Side-chain swaps in a nanobody against a bacterial DUF4440 protein

A lone histidine sits among the phenylalanines, leucines and polar residues of a β-sheet face on the target, a bacterial DUF4440 domain-containing protein. The binder designed against this face was a nanobody. All structures and binding effects here were predicted from modelled interfaces, and none was measured.

Target sequence: MSLTDAEMATLESLEESLWKSETRFDLAHQEKVFAPDFFEFGRSGRKYTRDQLVKAERQPIKAKLPLQDFKIHPLDSKNVLITYISEVLYEELERANRCSVWSLTPDGWQLRFHQGTPIP

Starting nanobody: QVQLQESGGGLVQAGGSLRLSCAASGTISSIIFMGWYRQAPGKERELVAGILNVGLTLYADSVKSRFTISRDNAKNTVYLQMNSLKPEDTAVYYCAAFVSNKEFTDYWGQGTQVTVSS

In silico complex, binder last:
Amino acid sequence: MSLTDAEMATLESLEESLWKSETRFDLAHQEKVFAPDFFEFGRSGRKYTRDQLVKAERQPIKAKLPLQDFKIHPLDSKNVLITYISEVLYEELERANRCSVWSLTPDGWQLRFHQGTPIP
Amino acid sequence: QVQLQESGGGLVQAGGSLRLSCAASGTISSIIFMGWYRQAPGKERELVAGILNVGLTLYADSVKSRFTISRDNAKNTVYLQMNSLKPEDTAVYYCAAFVSNKEFTDYWGQGTQVTVSS
Repeated sequence: MSLTDAEMATLESLEESLWKSETRFDLAHQEKVFAPDFFEFGRSGRKYTRDQLVKAERQPIKAKLPLQDFKIHPLDSKNVLITYISEVLYEELERANRCSVWSLTPDGWQLRFHQGTPIP
Repeated sequence: QVQLQESGGGLVQAGGSLRLSCAASGTISSIIFMGWYRQAPGKERELVAGILNVGLTLYADSVKSRFTISRDNAKNTVYLQMNSLKPEDTAVYYCAAFVSNKEFTDYWGQGTQVTVSS
């Protein structure tokens, strides 16, 4: 199963949009990008629903771009698993292994799942 | 190495049901996704239903509400319950497992034929 270069570039741009305050906390972008059943496992292992993530307060995101070790693993032509390493400056610099699932809909690619696991 | 053993395919009349099973063995702790794919002659292999180790399920639009994927962790087995079968569901069904270790690797079963007669 393969994606075109344009599809891969679109998916990389979409994943990076999660790491920019201007897109991550923009309501129109959230409505377009977050699937209705989107959920996330946070750093503590706690599950967060789409509604909780949309209602989160705007915060600066100090993430290194482009995303490191970025890979797209097609599950089929409409469903992909994305993996990468994030580097984000909170109080200290945090690296994490990241995993996202995106599904293609008539309205474009939508995020179904995200998880980050800090790297010690 | 992961080995996948499929079972449950066969011939069924339209409107009928089948349950496919896929048992995983080997180095299964690194499996992050298991799914059922199908391929009809002359068509691309497509994801029918899948389940992540975290519980997220994925379904093709053509099978939603008719098919249900589930997992029995004690048996390392994934099931596909196929209800209200249609002739267009006729295909070879493959189980696949995706492993996340140092390199992303996928493993495939040998396939089981599902034939839905009108």

Residues are numbered sequentially along each chain, not by an antibody scheme. Each mutant was made from the running best and compared with it. Swaps always refer to the binder.

1. The first mutant combined L58A in CDR2 with F98V and F104Y in CDR3. L58 had touched target N79 and V101, F98 target L75, and F104 target H73 and L81. The binder's predicted hold on the target was far weaker, and the starting design stayed. No reliable pose emerged. Shrinking two hydrophobic side chains may have removed too much contact, but no single swap could be blamed.

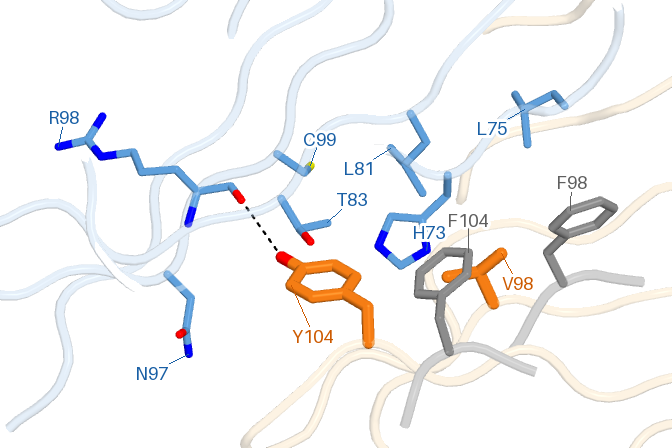
F104Y and F98V near target H73, L75 and L81, with old side chains gray, new ones orange and target residues blue. Each close-up shows one of several predicted models, with close polar atoms joined by dashes; the discussion ignores those that don't recur across predictions.

2. V54R put a long, charged side chain in CDR2, where valine had rested against target F41 and F113. Predicted affinity declined, and the swap was dropped. Arginine met target Q115 instead, and binder L58 lost target N79. New CDR3 hydrogen bonds to target K71 and H73 apparently could not make up for leaving the two aromatic rings.

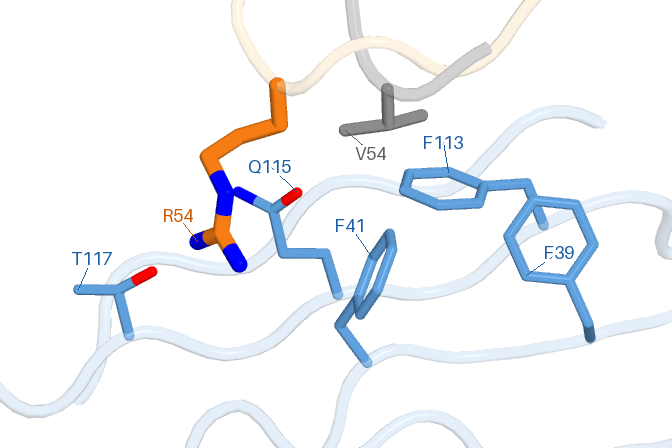
V54R with target F39, F41, F113 and Q115.

3. V54L offered the same target pair, F41 and F113, a larger hydrophobic partner. Per the model, it probably lowered affinity, so valine stayed. Leucine also traded the rings for target Q115, and binder L58 again lost target N79, although binder L52 gained target F113. Hydrophobicity alone was evidently not enough.

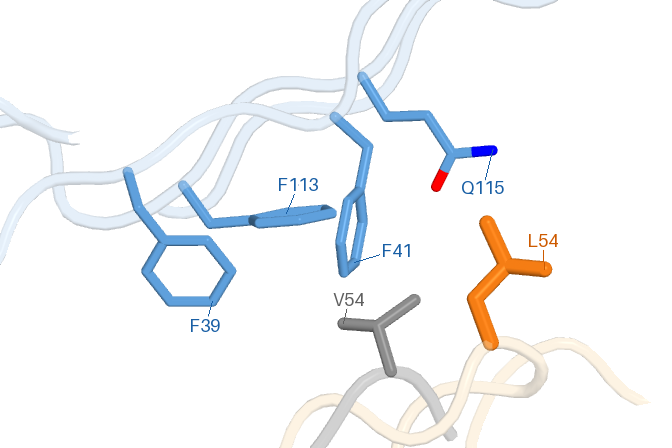
V54L with target F39, F41, F113 and Q115.

4. V54T kept the shape of the valine beside target F41 and F113 but exchanged a methyl for a hydroxyl. The substitution reduced predicted affinity and was discarded. Threonine touched only target Q115, and the contact with target N79 vanished once more. Three different side chains had now failed alike, suggesting that staying against the aromatic patch mattered.

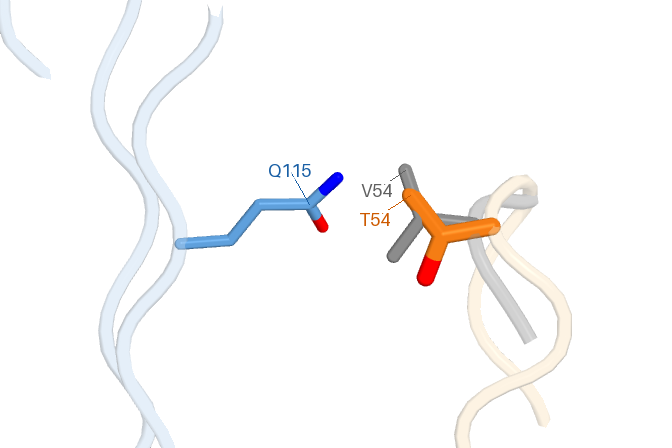
V54T beside target Q115, with the old binder laid onto the new pose.

5. L56A, L58S and F98Y came together. The CDR2 leucines had covered target F39, V101 and N79, while F98 had touched target L75. Predicted binding was far worse than that of the running best, which was retained. The model could not place this mutant with confidence. Losing both leucines plausibly stripped away hydrophobic cover, though the tyrosine may have contributed.

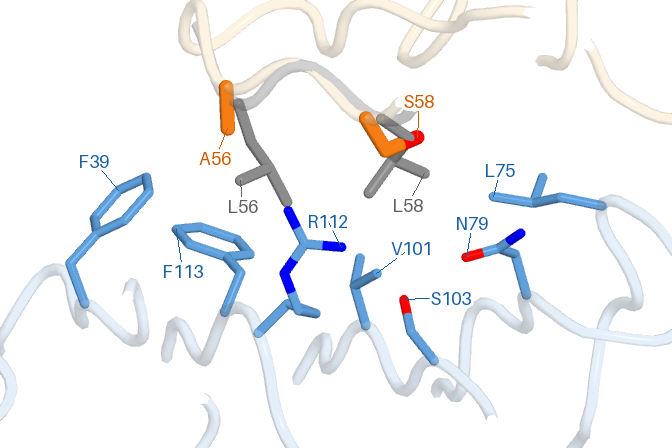
L58S and L56A near target F39, N79 and V101, with the mutant laid onto the earlier pose.

6. V54I, L56I and L58Y changed three CDR2 residues that had spanned target F41, F113, F39, V101 and N79. The modelled interface bound far worse, and all three were dropped. With no dependable pose, the cause remained open, but keeping the loop largely hydrophobic had not sufficed.

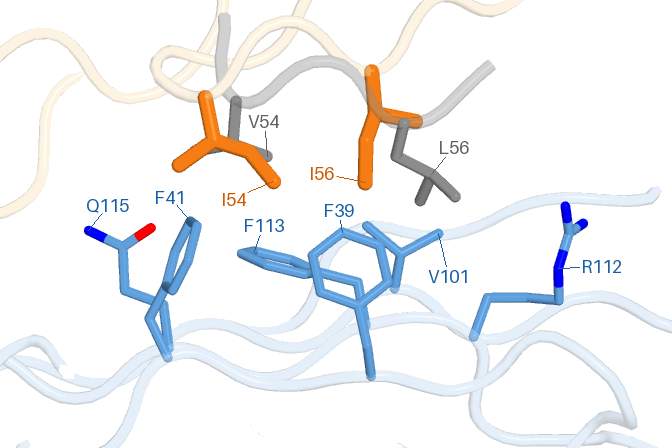
V54I and L56I near target F39, F41, V101 and F113.

7. F104P replaced the CDR3 ring that had lain against target H73 and L81. The binder's predicted hold was weaker, so phenylalanine stayed. Proline found no lasting partner and the pose shifted, bringing binder F98 and T105 against target H73. Proline has little reach and constrains the backbone, and either could explain the loss.

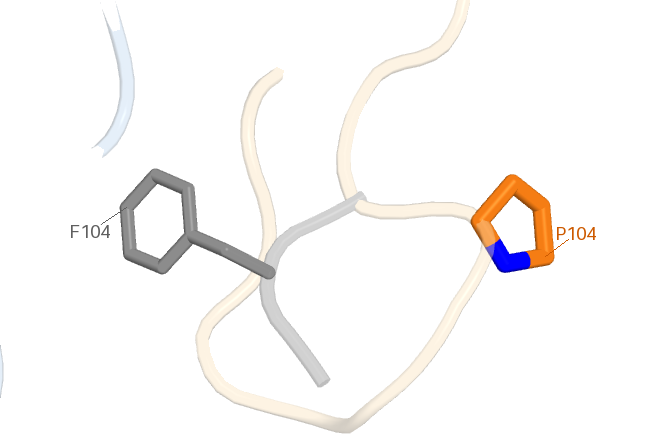
F104P, with the old binder laid onto the new pose and no target residue close enough to draw.

8. L52M altered a CDR2 leucine that had only grazed target V101 and F113. Predicted affinity improved, and this mutant became the running best. Methionine settled against target V101, probably because its longer, unbranched chain could reach a surface that leucine nearly missed.

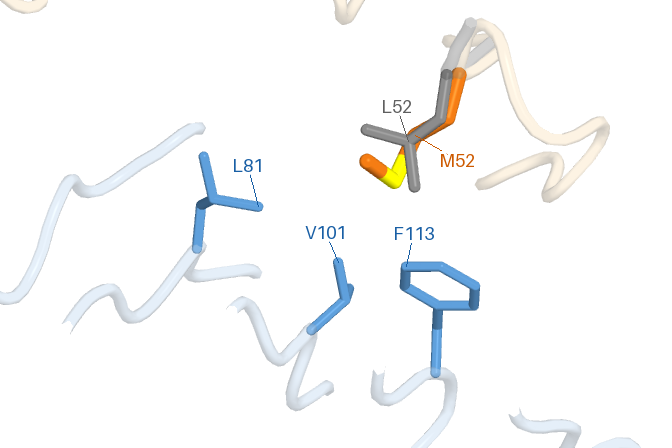
L52M with target L81, V101 and F113.

9. The next mutant combined V54M, L56F and F98L. V54 had touched target F41 and F113, L56 target F39, V101 and R112, and F98 target L75. The model indicated a probable boost in affinity, and all three were carried forward. M54 kept target F41 while reaching Q115, F56 added target F113 to the leucine's partners, and L98 moved to target H73. Binder M52 shifted from target V101 to C99, and a backbone hydrogen bond to target K71 appeared as one to R112 disappeared. Fuller coverage of the aromatic patch may have helped, but no swap was isolated.

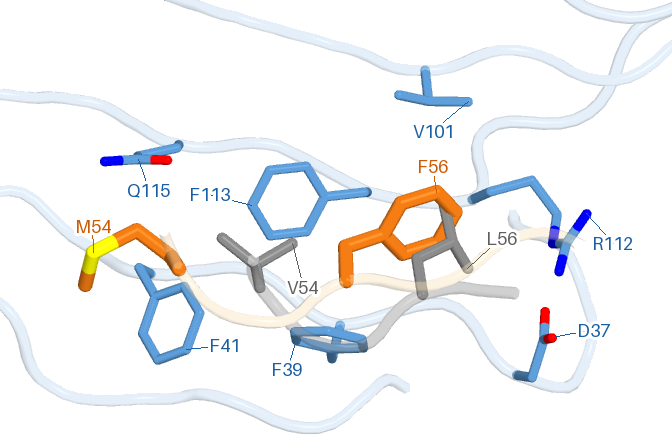
L56F and V54M near target F39, F41, V101, R112, F113 and Q115.

10. F33Y added a hydroxyl to the CDR1 ring touching target L75. The substitution was predicted to be about neutral and was not kept. Tyrosine preserved the contact, presumably through the same ring. Binder D106 lost a hydrogen bond to target H73 at no evident cost.

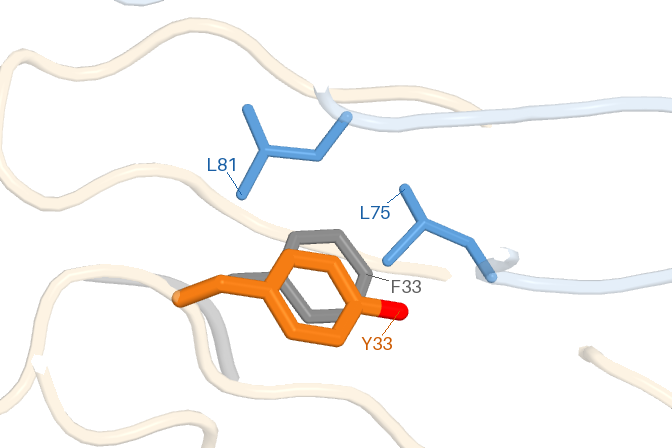
F33Y with target L75 and L81.

11. F56L, L98D and D106E were tried together. F56 had covered target F39, V101, R112 and F113, while L98 had touched target H73 and CDR3 residue D106 had hydrogen-bonded to it. Predicted binding fell far below that of the running best, and the set was rejected. No trustworthy pose was found. Leucine had been workable at 56 earlier, which cast suspicion on the new charge at 98 without proving it responsible.

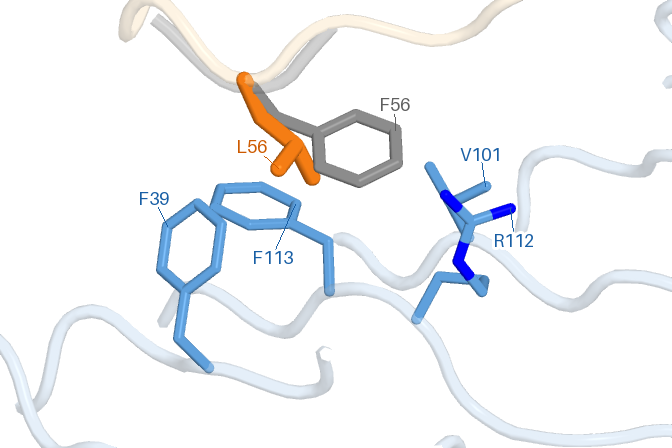
F56L near target F39, V101, R112 and F113, with the mutant laid onto the earlier pose.

12. I32F in CDR1 accompanied L98V and F104I. I32 had touched target L81, L98 target H73, and F104 target K71, I72, H73, L81 and T83. The modelled interface bound much as before, so the running best stood. F32 reached target T83 and C99, V98 touched target H73 and L81, and I104 retained target H73 and T83. Hydrogen bonds to target K71 and H73 were lost. The hydrophobic side chains seemed to share out much the same surface differently.

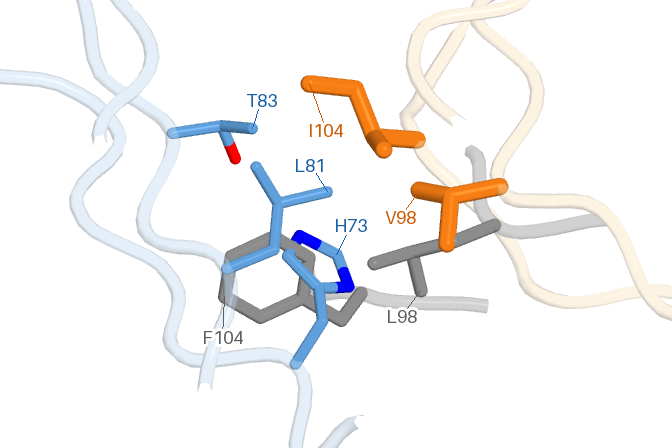
F104I and L98V near target H73, L81 and T83, with the old binder laid onto the new pose.

13. M52L restored leucine where methionine now touched target L81, C99 and F113. The predicted hold was essentially unchanged, and methionine stayed. Leucine kept target L81 and F113 but missed C99. Methionine's earlier advantage therefore seemed to depend on the surrounding residues.

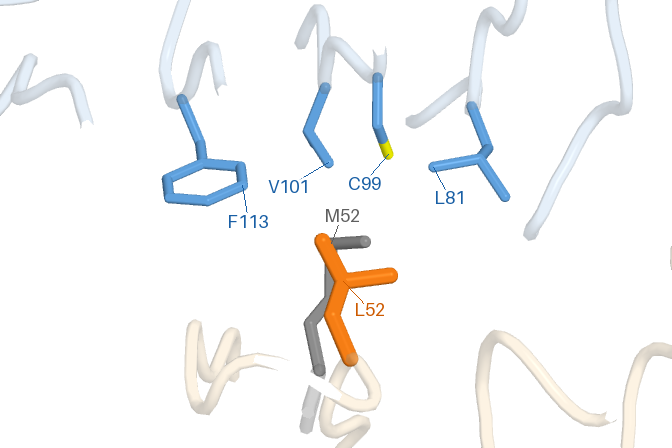
M52L with target L81, C99, V101 and F113.

14. F56I removed the ring lying across target F39, V101, R112 and F113. Predicted affinity declined sharply, and phenylalanine was retained. Isoleucine missed target V101, binder M52 lost target C99 and F113, and binder F104 lost target I72. A shorter side chain branched near the backbone probably filled this spot poorly and unsettled its neighbours.

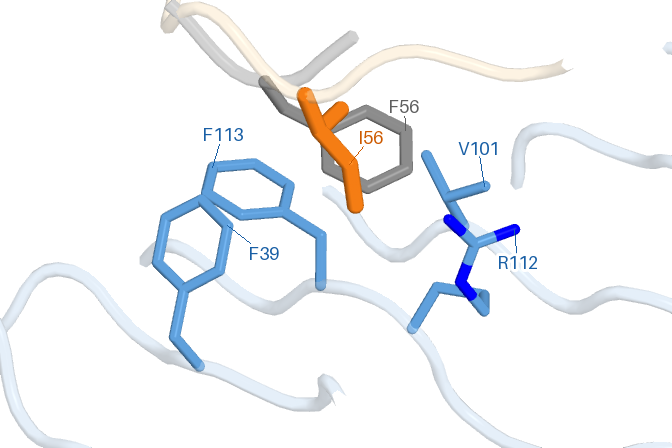
F56I with target F39, V101, R112 and F113.

15. D106F put a ring in place of the aspartate hydrogen-bonded to target H73. Per the model, it probably boosted affinity, and it entered the running best. The ring only brushed target H73, P74 and L75, so its own contacts hardly explained the gain. Binder framework residue Y37 regained target L75 and binder M52 regained target V101, while contacts with target K71 and I72 were reduced or lost. The benefit may have come from a slight reseating of the binder.

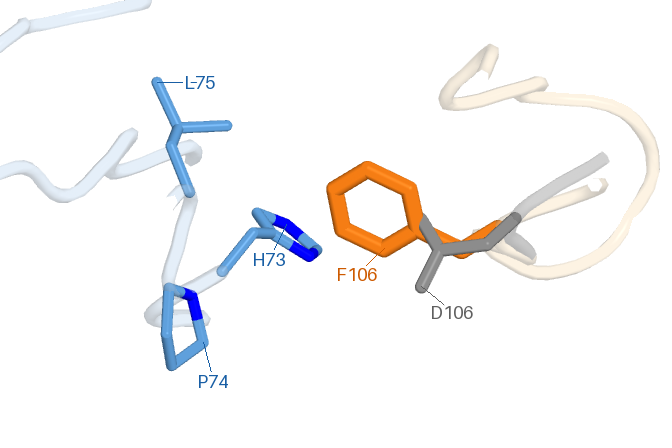
D106F with target H73, P74 and L75.

16. M54I, L58Y and F106Y were combined. M54 had touched target F41 and Q115, L58 target N79, and F106 the fringes of target H73, P74 and L75. The substitutions greatly reduced predicted affinity and were dropped. The pose was too uncertain to interpret. Isoleucine at 54 and tyrosine at 58 had also appeared in mutant 6, making them suspects, though neither was tested alone.

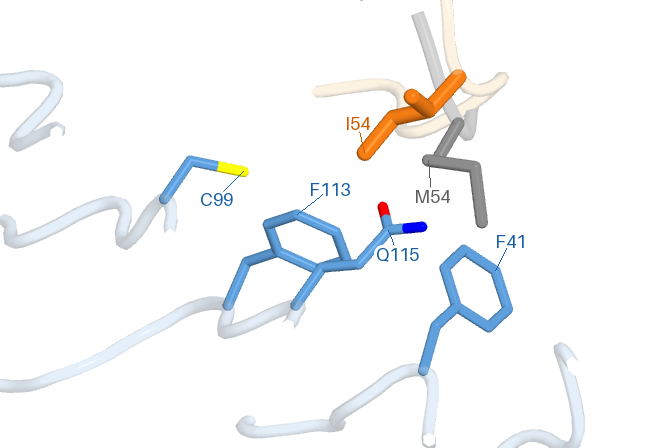
M54I with target F41, C99, F113 and Q115.

The best design overall was mutant 15, carrying L52M, V54M, L56F, F98L and D106F. Its interface was modelled with confidence, and its predicted binding was far better than that of the start.

Final nanobody: QVQLQESGGGLVQAGGSLRLSCAASGTISSIIFMGWYRQAPGKERELVAGIMNMGFTLYADSVKSRFTISRDNAKNTVYLQMNSLKPEDTAVYYCAALVSNKEFTFYWGQGTQVTVSS

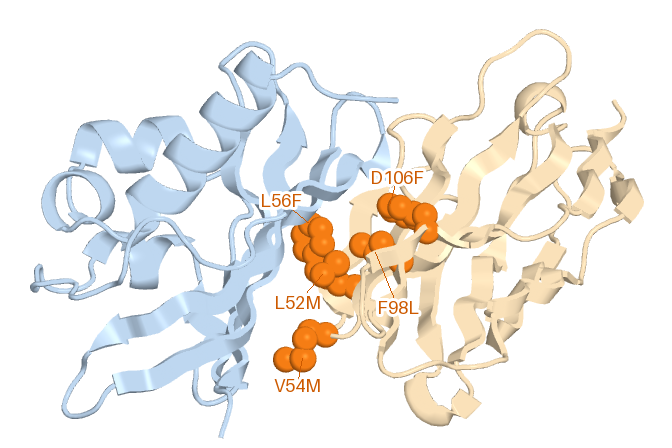
The final complex, with the target pale blue, the binder pale orange and side chains that differ from the start as orange spheres.

Against this target, the predictions favor broad hydrophobic coverage of the sheet. In CDR2, they favor phenylalanine at 56 over target F39, V101, R112 and F113, methionine or leucine at 52, and a side chain at 54 that stays against target F41, as valine and methionine did. Leucine at 58, beside target N79, is the cautious choice, since every mutant replacing it fared badly, albeit alongside other swaps.

Around target H73, L75 and L81, the predictions favor nonpolar side chains at binder 32, 98 and 104, with some freedom of size, and a ring at 33. They prefer phenylalanine at 106 to a hydrogen-bonding aspartate. They disfavor isoleucine at 56, proline at 104, and arginine, leucine or threonine at 54, and less certainly an acidic residue at 98.